Changing a minibinder against a PepSY domain-containing protein

The target was a PepSY domain-containing protein from a Candidatus Woesearchaeota archaeon.

Target sequence: MQEKEDSTDAFDCYDRITKSPEFAGKKDKIDYLAHFFVMLDSKFQKLSNWQIGFYNKKEDLVIVFELTQDSSIKMTESKPLKLKEQHIVEELSLNEVKINFETALENLKKIMNEKYPGNFPMKTMVLLQEKEKIPIWNLTVVTNTYNTLNVKLDAKTGKVIDHSLSSLLSWGTK

Starting binder sequence: MSKDDEKDEKIIFELIKLLFKLLDYLAKNNPDEVKKVVEEMLELVKKLNNPEAAEIFIEVIEEIINVFYFDN

Modelled complex:
């Protein structure tokens, strides 16, 4: 019947996870939703399950859930690698996300075709996160020419916040 | 090509291999393996003679870590 699952897959995964016994068992360690993450292959097809992260403020941990293909729930906990001290994990305001995954991906493809021709994806990291109180689709493509392309989209409006390309093989240039 | 450039080229090739391993571990949601690969990449970056090459890989690693491991 309906063949389009990418946007409903993410929110379906969220709904099934938040209603699960596994989530209920961690509820006292969860303060708020932090992010959605998925990895895409060279054809922009999902290479991973949706990974949905929830923040524990007390322990400074991200608890990540994913719904596996056999309908079980995998859970991991991650402590941040030691980086800059000033950053906080912001609550993702899911009700303010108006641009779904499919639209975000379409906008990425448009930018790639118009601004960065000749760059073909090998892996794409797709992150939905809150930054400075704005929900953002943060998309990172590793290309066949060994470039990294980053695109940031406002998840409320679809507007392009930023895009840039960096070469992994160029040393001494740009 | 100088011996320093040739050494750097080999290190950069290894860093790119590790980057794809990092992406695979991220896809599999293996945070302990992610941490190990990042540490290995950072050790290799220290061996680069060209500071711009080192800076490029540090920035790539930071963007990837910032995606998953926020104190940042």
């Amino acid at each position: 019947m309906q063949e389009k699952e990418d946007s409903t897959d993410a929110f379906d995964c969220y709904d099934r996870i938040t209603k699960s016994p596994e989530f209920a068992g961690k509820k006292d360690k969860i303060d708020y939703l932090a992010h959605f993450f998925v990895m895409l292959d060279s054809k922009f097809q999902k290479l991973s399950n949706w990974q949905i992260g929830f923040y524990n403020k007390k322990e400074d941990l991200v608890i990540v859930f994913e719904l596996t293909q056999d309908s079980s729930i995998k859970m991991t906990e991650s402590k941040p690698l030691k980086l800059k001290e000033q950053h906080i994990v912001e609550e993702l305001s899911l009700n303010e996300v108006k641009i779904n995954f499919e639209t975000a991906l379409e906008n990425l493809k448009k930018i790639m075709n118009e601004k960065y021709p000749g760059n073909f994806p090998m892996k794409t990291m797709v992150l939905l996160q809150e930054k400075e109180k704005i929900p953002i689709w943060n998309l990172t493509v590793v290309t066949n020419t060994y470039n990294t392309l980053n695109v940031k989209l406002d998840a409320k409006t679809g507007k392009v916040i930023d895009h840039s390309l960096s070469s992994l093989l160029s040393w001494g240039t740009k | 090509m100088s011996k320093d450039d040739e050494k750097d080229e080999k290190i950069i090739f290894e860093l790119i291999k590790l980057l794809f391993k990092l992406l695979d571990y991220l896809a599999k949601n293996n945070p302990d393996e992610v941490k190990k690969v990042v540490e290995e990449m950072l050790e290799l970056v220290k061996k680069l003679n060209n500071p711009e090459a080192a800076e490029i890989f540090i920035e790539v690693i930071e963007e990837i870590i910032n995606v998953f491991y926020f104190d940042n």

All structures and binding outcomes described here were computed rather than measured.

Step 1. The binder's replacements were F to V at position 57 and N to D at position 72. F57, in helix 3, had rested on the target's L168, while N72, ending the tail, had grazed its K84. The predicted effect on binding was neutral, so the starting design stayed. V57 had no steady partner and D72 brushed target K82, suggesting that the ring's contact was dispensable.

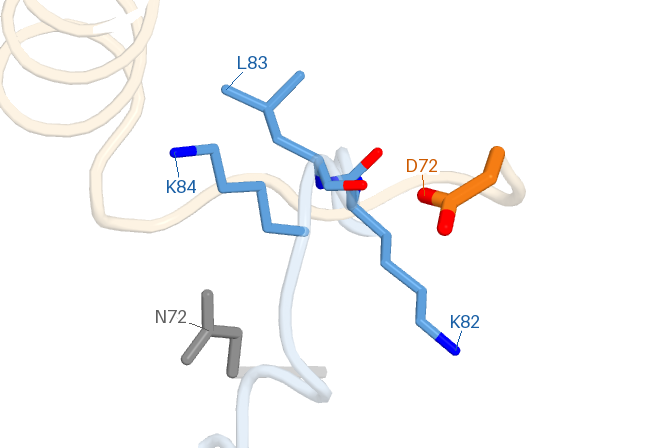
N to D at position 72, with the old binder overlaid on the new pose, the old side chain gray, the new one orange, and target K82, L83 and K84 blue. In every panel, a dashed line is a polar contact in that particular model; the discussion ignores those that don't recur across predictions.

Step 2. The binder took N to V at loop position 50 and E to A at position 52 in helix 3. N50 had leaned on target W171, and E52 had skimmed target W171 and G172. Modelled binding was essentially unchanged, and neither replacement was kept. V50 still met target W171 and A52 had no steady contact, so extra hydrophobicity here apparently offered little.

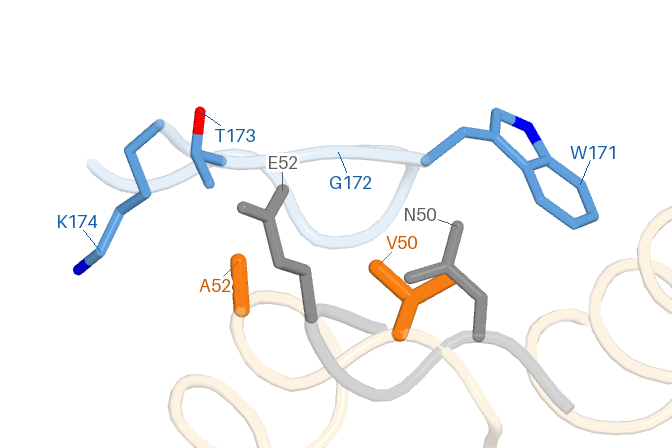
N to V at position 50 and E to A at position 52, near target W171 and G172.

Step 3. This step combined E to K at position 63, in helix 3, with N to F at position 72. E63 had hydrogen-bonded to target N138, and N72 had grazed target K84. The variant was expected to bind about as well as the starting design, which remained in place. K63 lost the hydrogen bond while F72 settled against target L81, so loss and gain may have cancelled.

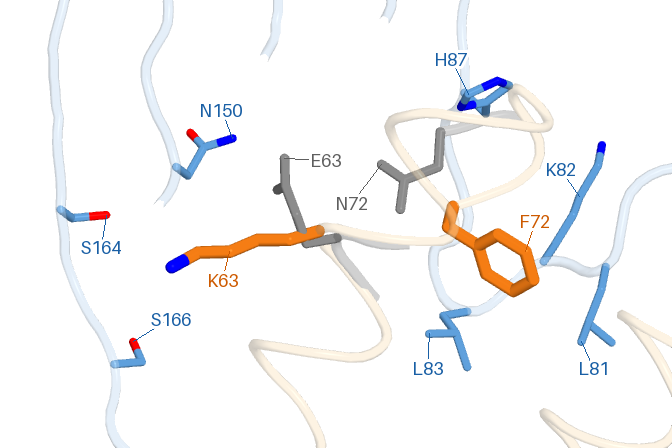
E to K at position 63 and N to F at position 72, with target L81, S164 and S166.

Step 4. Two side chains shrank: I to A at position 16 in helix 1, and I to V at position 65 in helix 3. I16 had touched the target's Y146, L168 and L169, and I65 its L81 and L83. The predicted grip was no tighter or looser, and both were dropped. A16 retained only target Y146, and V65 just reached target L83. The binder's I12 picked up target L169, perhaps compensating.

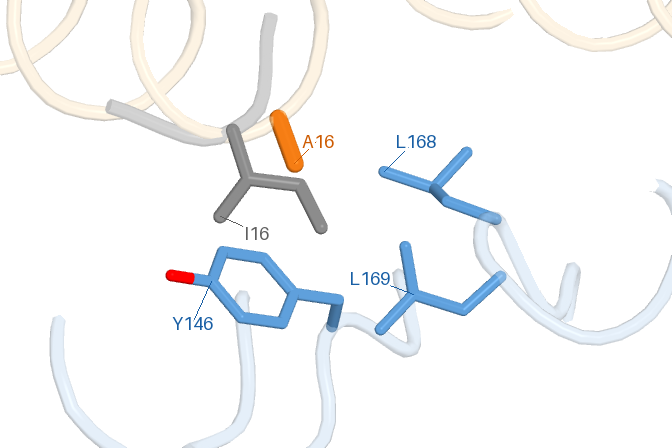
I to A at position 16, beside target Y146, L168 and L169.

Step 5. The replacements were D to E at position 24, E to L at position 52 and Y to H at position 69. D24, in helix 1, had formed a salt bridge with the target's K123, E52 had skimmed its W171 and G172, and the tail's Y69 had lain against its S78 and P80. The set was computed to be neutral and was not kept. E24 and L52 had no steady contacts, while H69 met target V89. The salt bridge therefore seemed inessential.

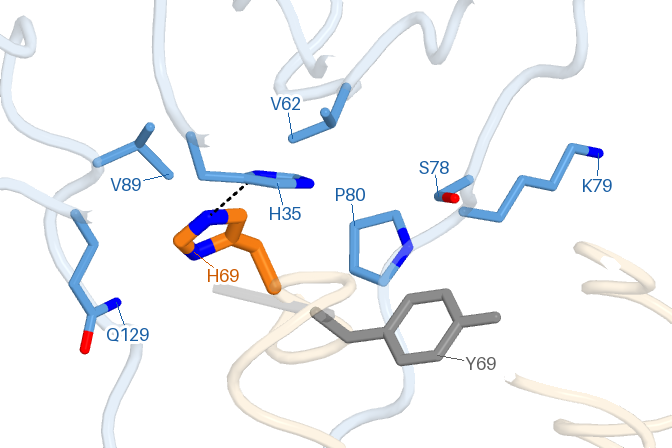
Y to H at position 69, with target S78, P80 and V89.

Step 6. Next came L to I at position 23, N to A at position 30 and A to G at position 53. L23, in helix 1, had nestled among target M39, K123, M125 and V142. The binder's loop residue N30 had lacked a steady partner, and its A53 had touched target W171. Predicted binding held level, and the starting design stayed. I23 kept the same partners, plausibly because it matches leucine in size and hydrophobicity, while G53 only grazed target W171.

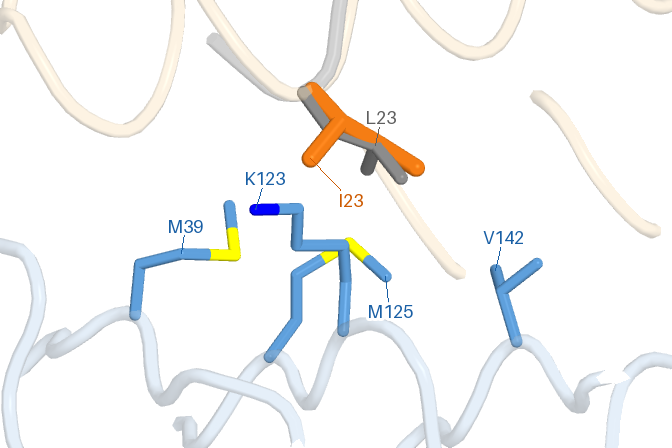
L to I at position 23, among target M39, K123, M125 and V142.

Step 7. The binder received E to K at position 52, E to D at position 63 and N to Q at position 72. E63 had bonded to target N138, whereas E52 and N72 had made only glancing contacts. The variant was expected to bind about as well as the best design so far and was set aside. The shorter D63 merely brushed target N150, again suggesting that the hydrogen bond mattered little. K52 and Q72 found no firm hold.

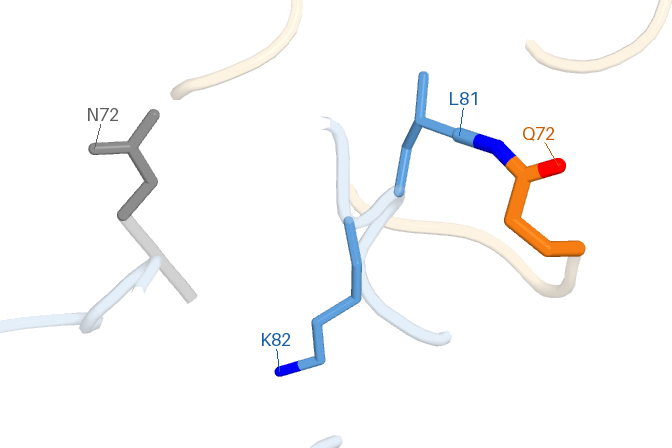
N to Q at position 72, near target L81 and K82, with the old binder overlaid on the new pose.

Step 8. This step paired F to L at position 20, in helix 1, with N to L at position 66, in helix 3. F20 had covered the target's M122, K123, V142 and Y146, and N66 had skimmed its Q129 and K131. The modelled grip stayed much the same, and neither was retained. L20 held only target M122, and L66 grazed target Q129. The contacts did not explain why the lost packing cost so little.

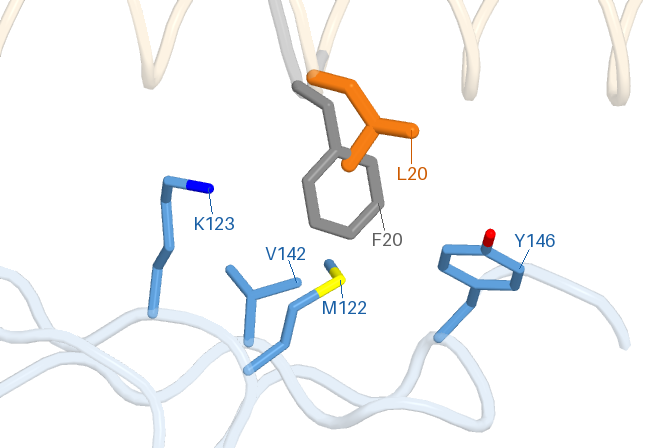
F to L at position 20, with target M122, K123, V142 and Y146.

Step 9. The replacements were L to E at position 26, E to Q at position 63 and Y to Q at position 69. L26, in helix 1, had touched the target's M125 and made a backbone hydrogen bond to its Q51. E63 had bonded to target N138, and Y69 had rested on target S78 and P80. The combination was predicted to be detrimental and was discarded. E26 kept only the backbone bond, Q63 made faint contacts, and Q69 retained target P80. A charge near a hydrophobic patch may have been costly, though no replacement was isolated.

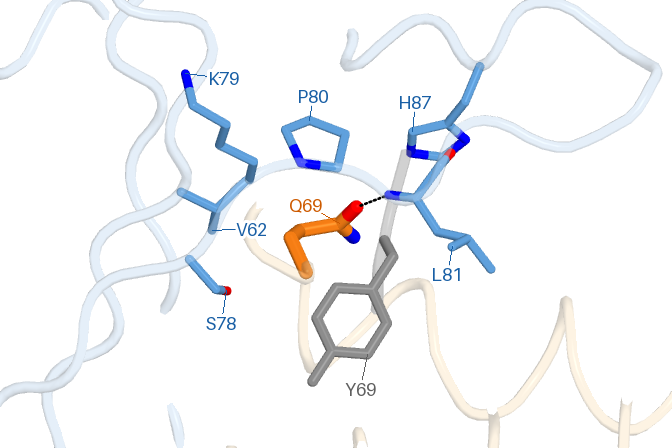
Y to Q at position 69, near target S78, P80 and L81.

Step 10. Where helix 3 joins the tail, the binder took N to Q at position 66 and V to P at position 67. N66 had skimmed the target's Q129 and K131, and V67 had sat against its F37 and L127. Carrying both, the binder improved in predicted binding and became the best design so far. P67 lay against target H35 and L127, while Q66 made only light contacts. The binder's L42 and I58 also reached target L83 and K84, respectively. Proline restricts the backbone and may have steadied the tail, but neither replacement was tested alone.

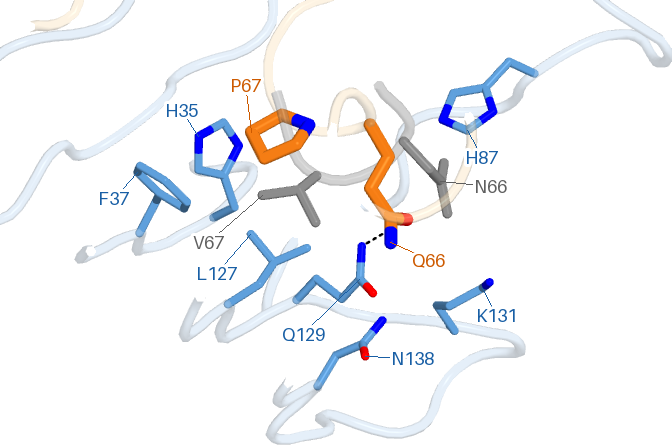
V to P at position 67 and N to Q at position 66, near target H35, F37 and L127, with the old binder overlaid on the new pose.

Step 11. This step brought N to G at loop position 29 and I to F at position 64 in helix 3. N29 had touched the target's Q51 and hydrogen-bonded with its E66, K74 and T76, and I64 had met its M125. The variant was expected to bind about as well as the best design so far and was not kept. F64 spread across target M125, T140 and V142, but G29 lost the hydrogen bonds, possibly offsetting that gain.

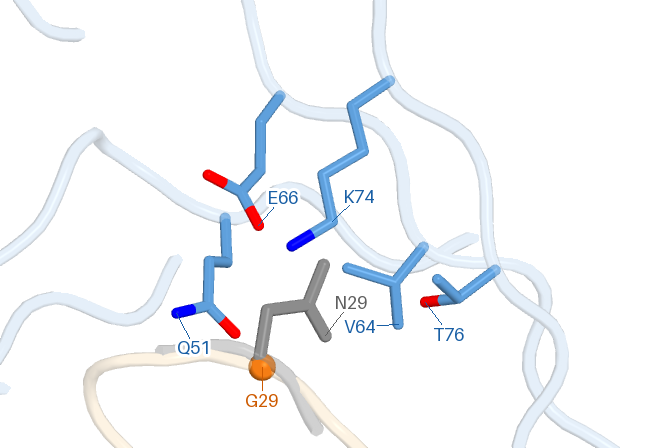
N to G at position 29, with target Q51, E66, K74 and T76.

Step 12. The replacements were E to K at position 9, I to F at position 64 and D to N at position 71. E9, in helix 1, had rested on the target's W171 and I64 on its M125, while the tail's D71 had grazed its K79 and L81. The predicted grip was tighter, and all three were carried forward. K9 stayed on target W171, and F64 again spanned target M125, T140 and V142. N71 paired backbone to backbone with target L81, touched target K82 and L83, and hydrogen-bonded to the latter's backbone. A better anchored tail and broader hydrophobic packing may both have contributed.

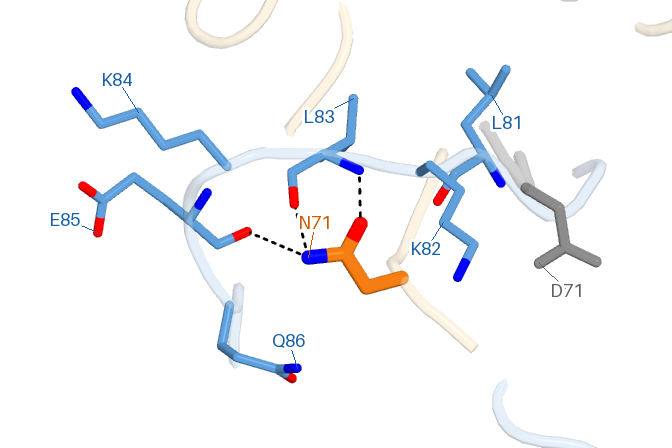
D to N at position 71, beside target L81, K82 and L83, with the old binder overlaid on the new pose.

Step 13. The binder took D to E at position 5, in helix 1, and N to I at position 72. D5 had touched target G172, and N72 had come to rest on target P80. The computed effect was neutral, so both were dropped. The longer E5 also reached target W171, while I72 only brushed target L83. Both ends of the binder seemed tolerant of change.

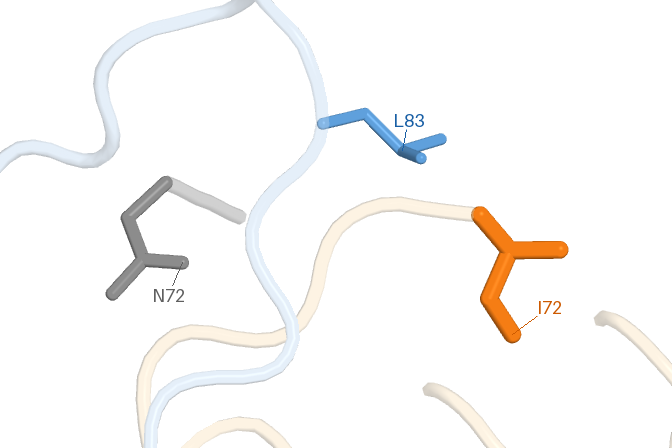
N to I at position 72, near target L83.

Step 14. Next were L to S at position 26 and F to M at tail position 70. L26 had made its backbone bond to target Q51. F70 had nestled against target L61, V62 and V89 and paired with the backbone of target L81. Modelled binding was about unchanged, and neither was kept. S26 preserved its bond, which needs no particular side chain, and touched target F37. M70 made only faint contacts, but new ones from the binder's Q66, P67 and Y69 may have compensated.

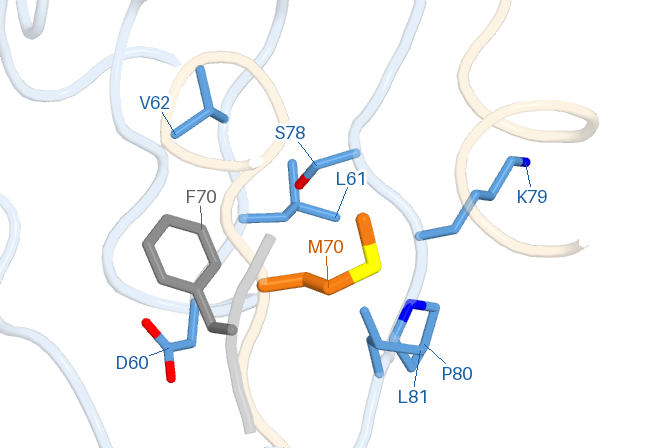
F to M at position 70, with target L61, V62 and L81.

Step 15. This step joined D to E at position 5 with V to T at position 60 in helix 3. D5 had touched the target's G172, and V60 its T148 and L168. The variant was expected to match the best design so far, which stayed in place. E5 added target W171, and T60 kept only target L168. Threonine's resemblance to valine in shape probably softened the change.

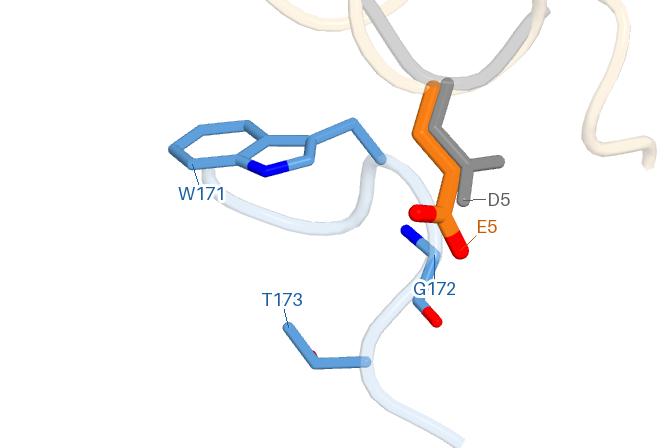
D to E at position 5, beside target W171, G172 and T173.

Step 16. The replacements were F to Y at position 20, F to Y at position 64 and Q to E at position 66. F20 had covered the target's M122, K123 and V142, F64 its M125, T140 and V142, and Q66 its H87. The predicted grip was far looser, and the set was discarded. Y20 shifted to target M122 and Y146, Y64 added a hydrogen bond to target T148, and E66 formed a salt bridge with target K131. These contacts did not explain so large a drop. Burying hydroxyl groups may have cost more than the new bonds repaid, though no single replacement could be blamed.

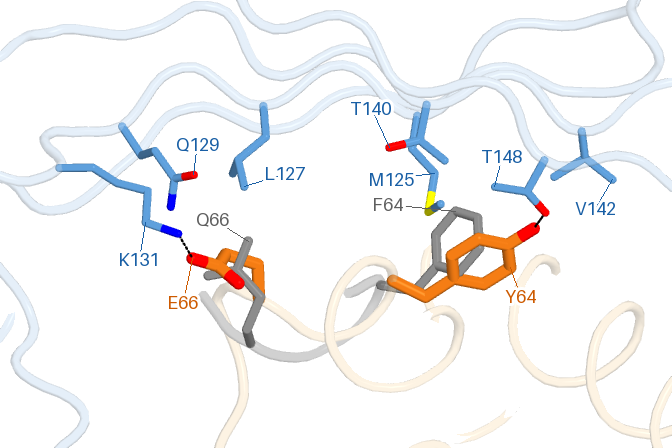
F to Y at position 64 and Q to E at position 66, with target M125, K131 and T148.

Step 17. Helix 1 took I to R at position 12, I to M at position 16 and F to L at position 20. I12 had rested on the target's S170 and W171, I16 on its Y146 and L168, and F20 on its M122, K123 and V142. Together they were predicted to be detrimental and were not kept. M16 held the same partners, but R12 and L20 only skimmed the target. Since L20 had been tolerated in step 8, the charge at position 12 or the combined loss of packing seemed a likelier cause.

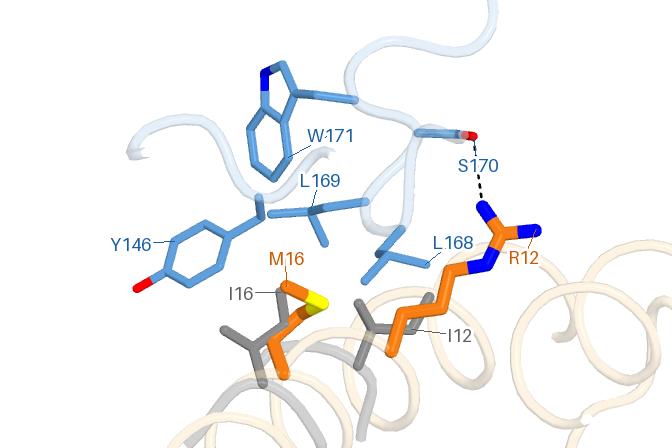
I to R at position 12 and I to M at position 16, near target Y146, L168 and W171.

Step 18. The binder received D to E at position 5 and L to S at position 26. D5 had touched target G172, and L26 had bonded through its backbone to target Q51. Predicted binding was essentially unchanged, and neither was retained. E5 added target W171 and S26 added target F37, while the binder's V60 lost its contacts, perhaps evening the balance.

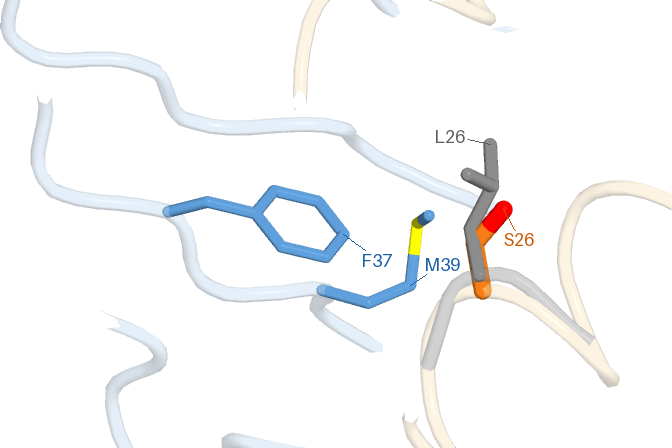
L to S at position 26, beside target F37 and M39.

The best design overall came from step 12. It had a confidently modelled interface and was predicted to bind better than the start. It carried E to K at position 9, I to F at position 64, N to Q at position 66, V to P at position 67 and D to N at position 71.

Final binder sequence: MSKDDEKDKKIIFELIKLLFKLLDYLAKNNPDEVKKVVEEMLELVKKLNNPEAAEIFIEVIEEFIQPFYFNN

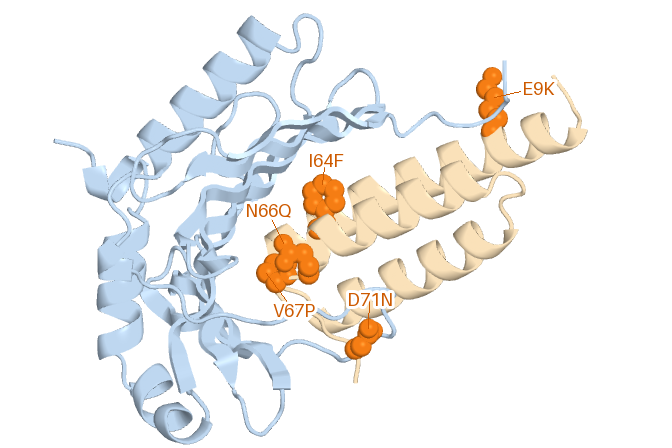
The whole final complex, with the target pale blue, the binder pale orange and the side chains that differ from the start as orange spheres.

The predictions favored a hydrophobic face on the binder's helices 1 and 3. Its I12, F13 and I16 covered the region around target Y146, L168 and W171, while its F20, L23 and F64 covered the strands bearing target M39, M122, M125 and V142. Binder positions 26 to 29 supplied hydrogen bonds to target Q51, E66, K74 and T76, many through the backbone. The favored tail followed Q66 with a rigid P67, aromatic residues at positions 68 to 70, and a neutral, polar N71 bonded to the backbone of target L81 and L83. The gains came from grouped replacements, so individual contributions remained uncertain.

Binder positions 5, 52 and 72 accepted changes without predicted benefit. The predictions disfavored combinations that put a charge at position 12 or 26, or tyrosines at positions 20 and 64 alongside glutamate at 66. Overall, they favored keeping the helical face nonpolar and the tail held closely against the target.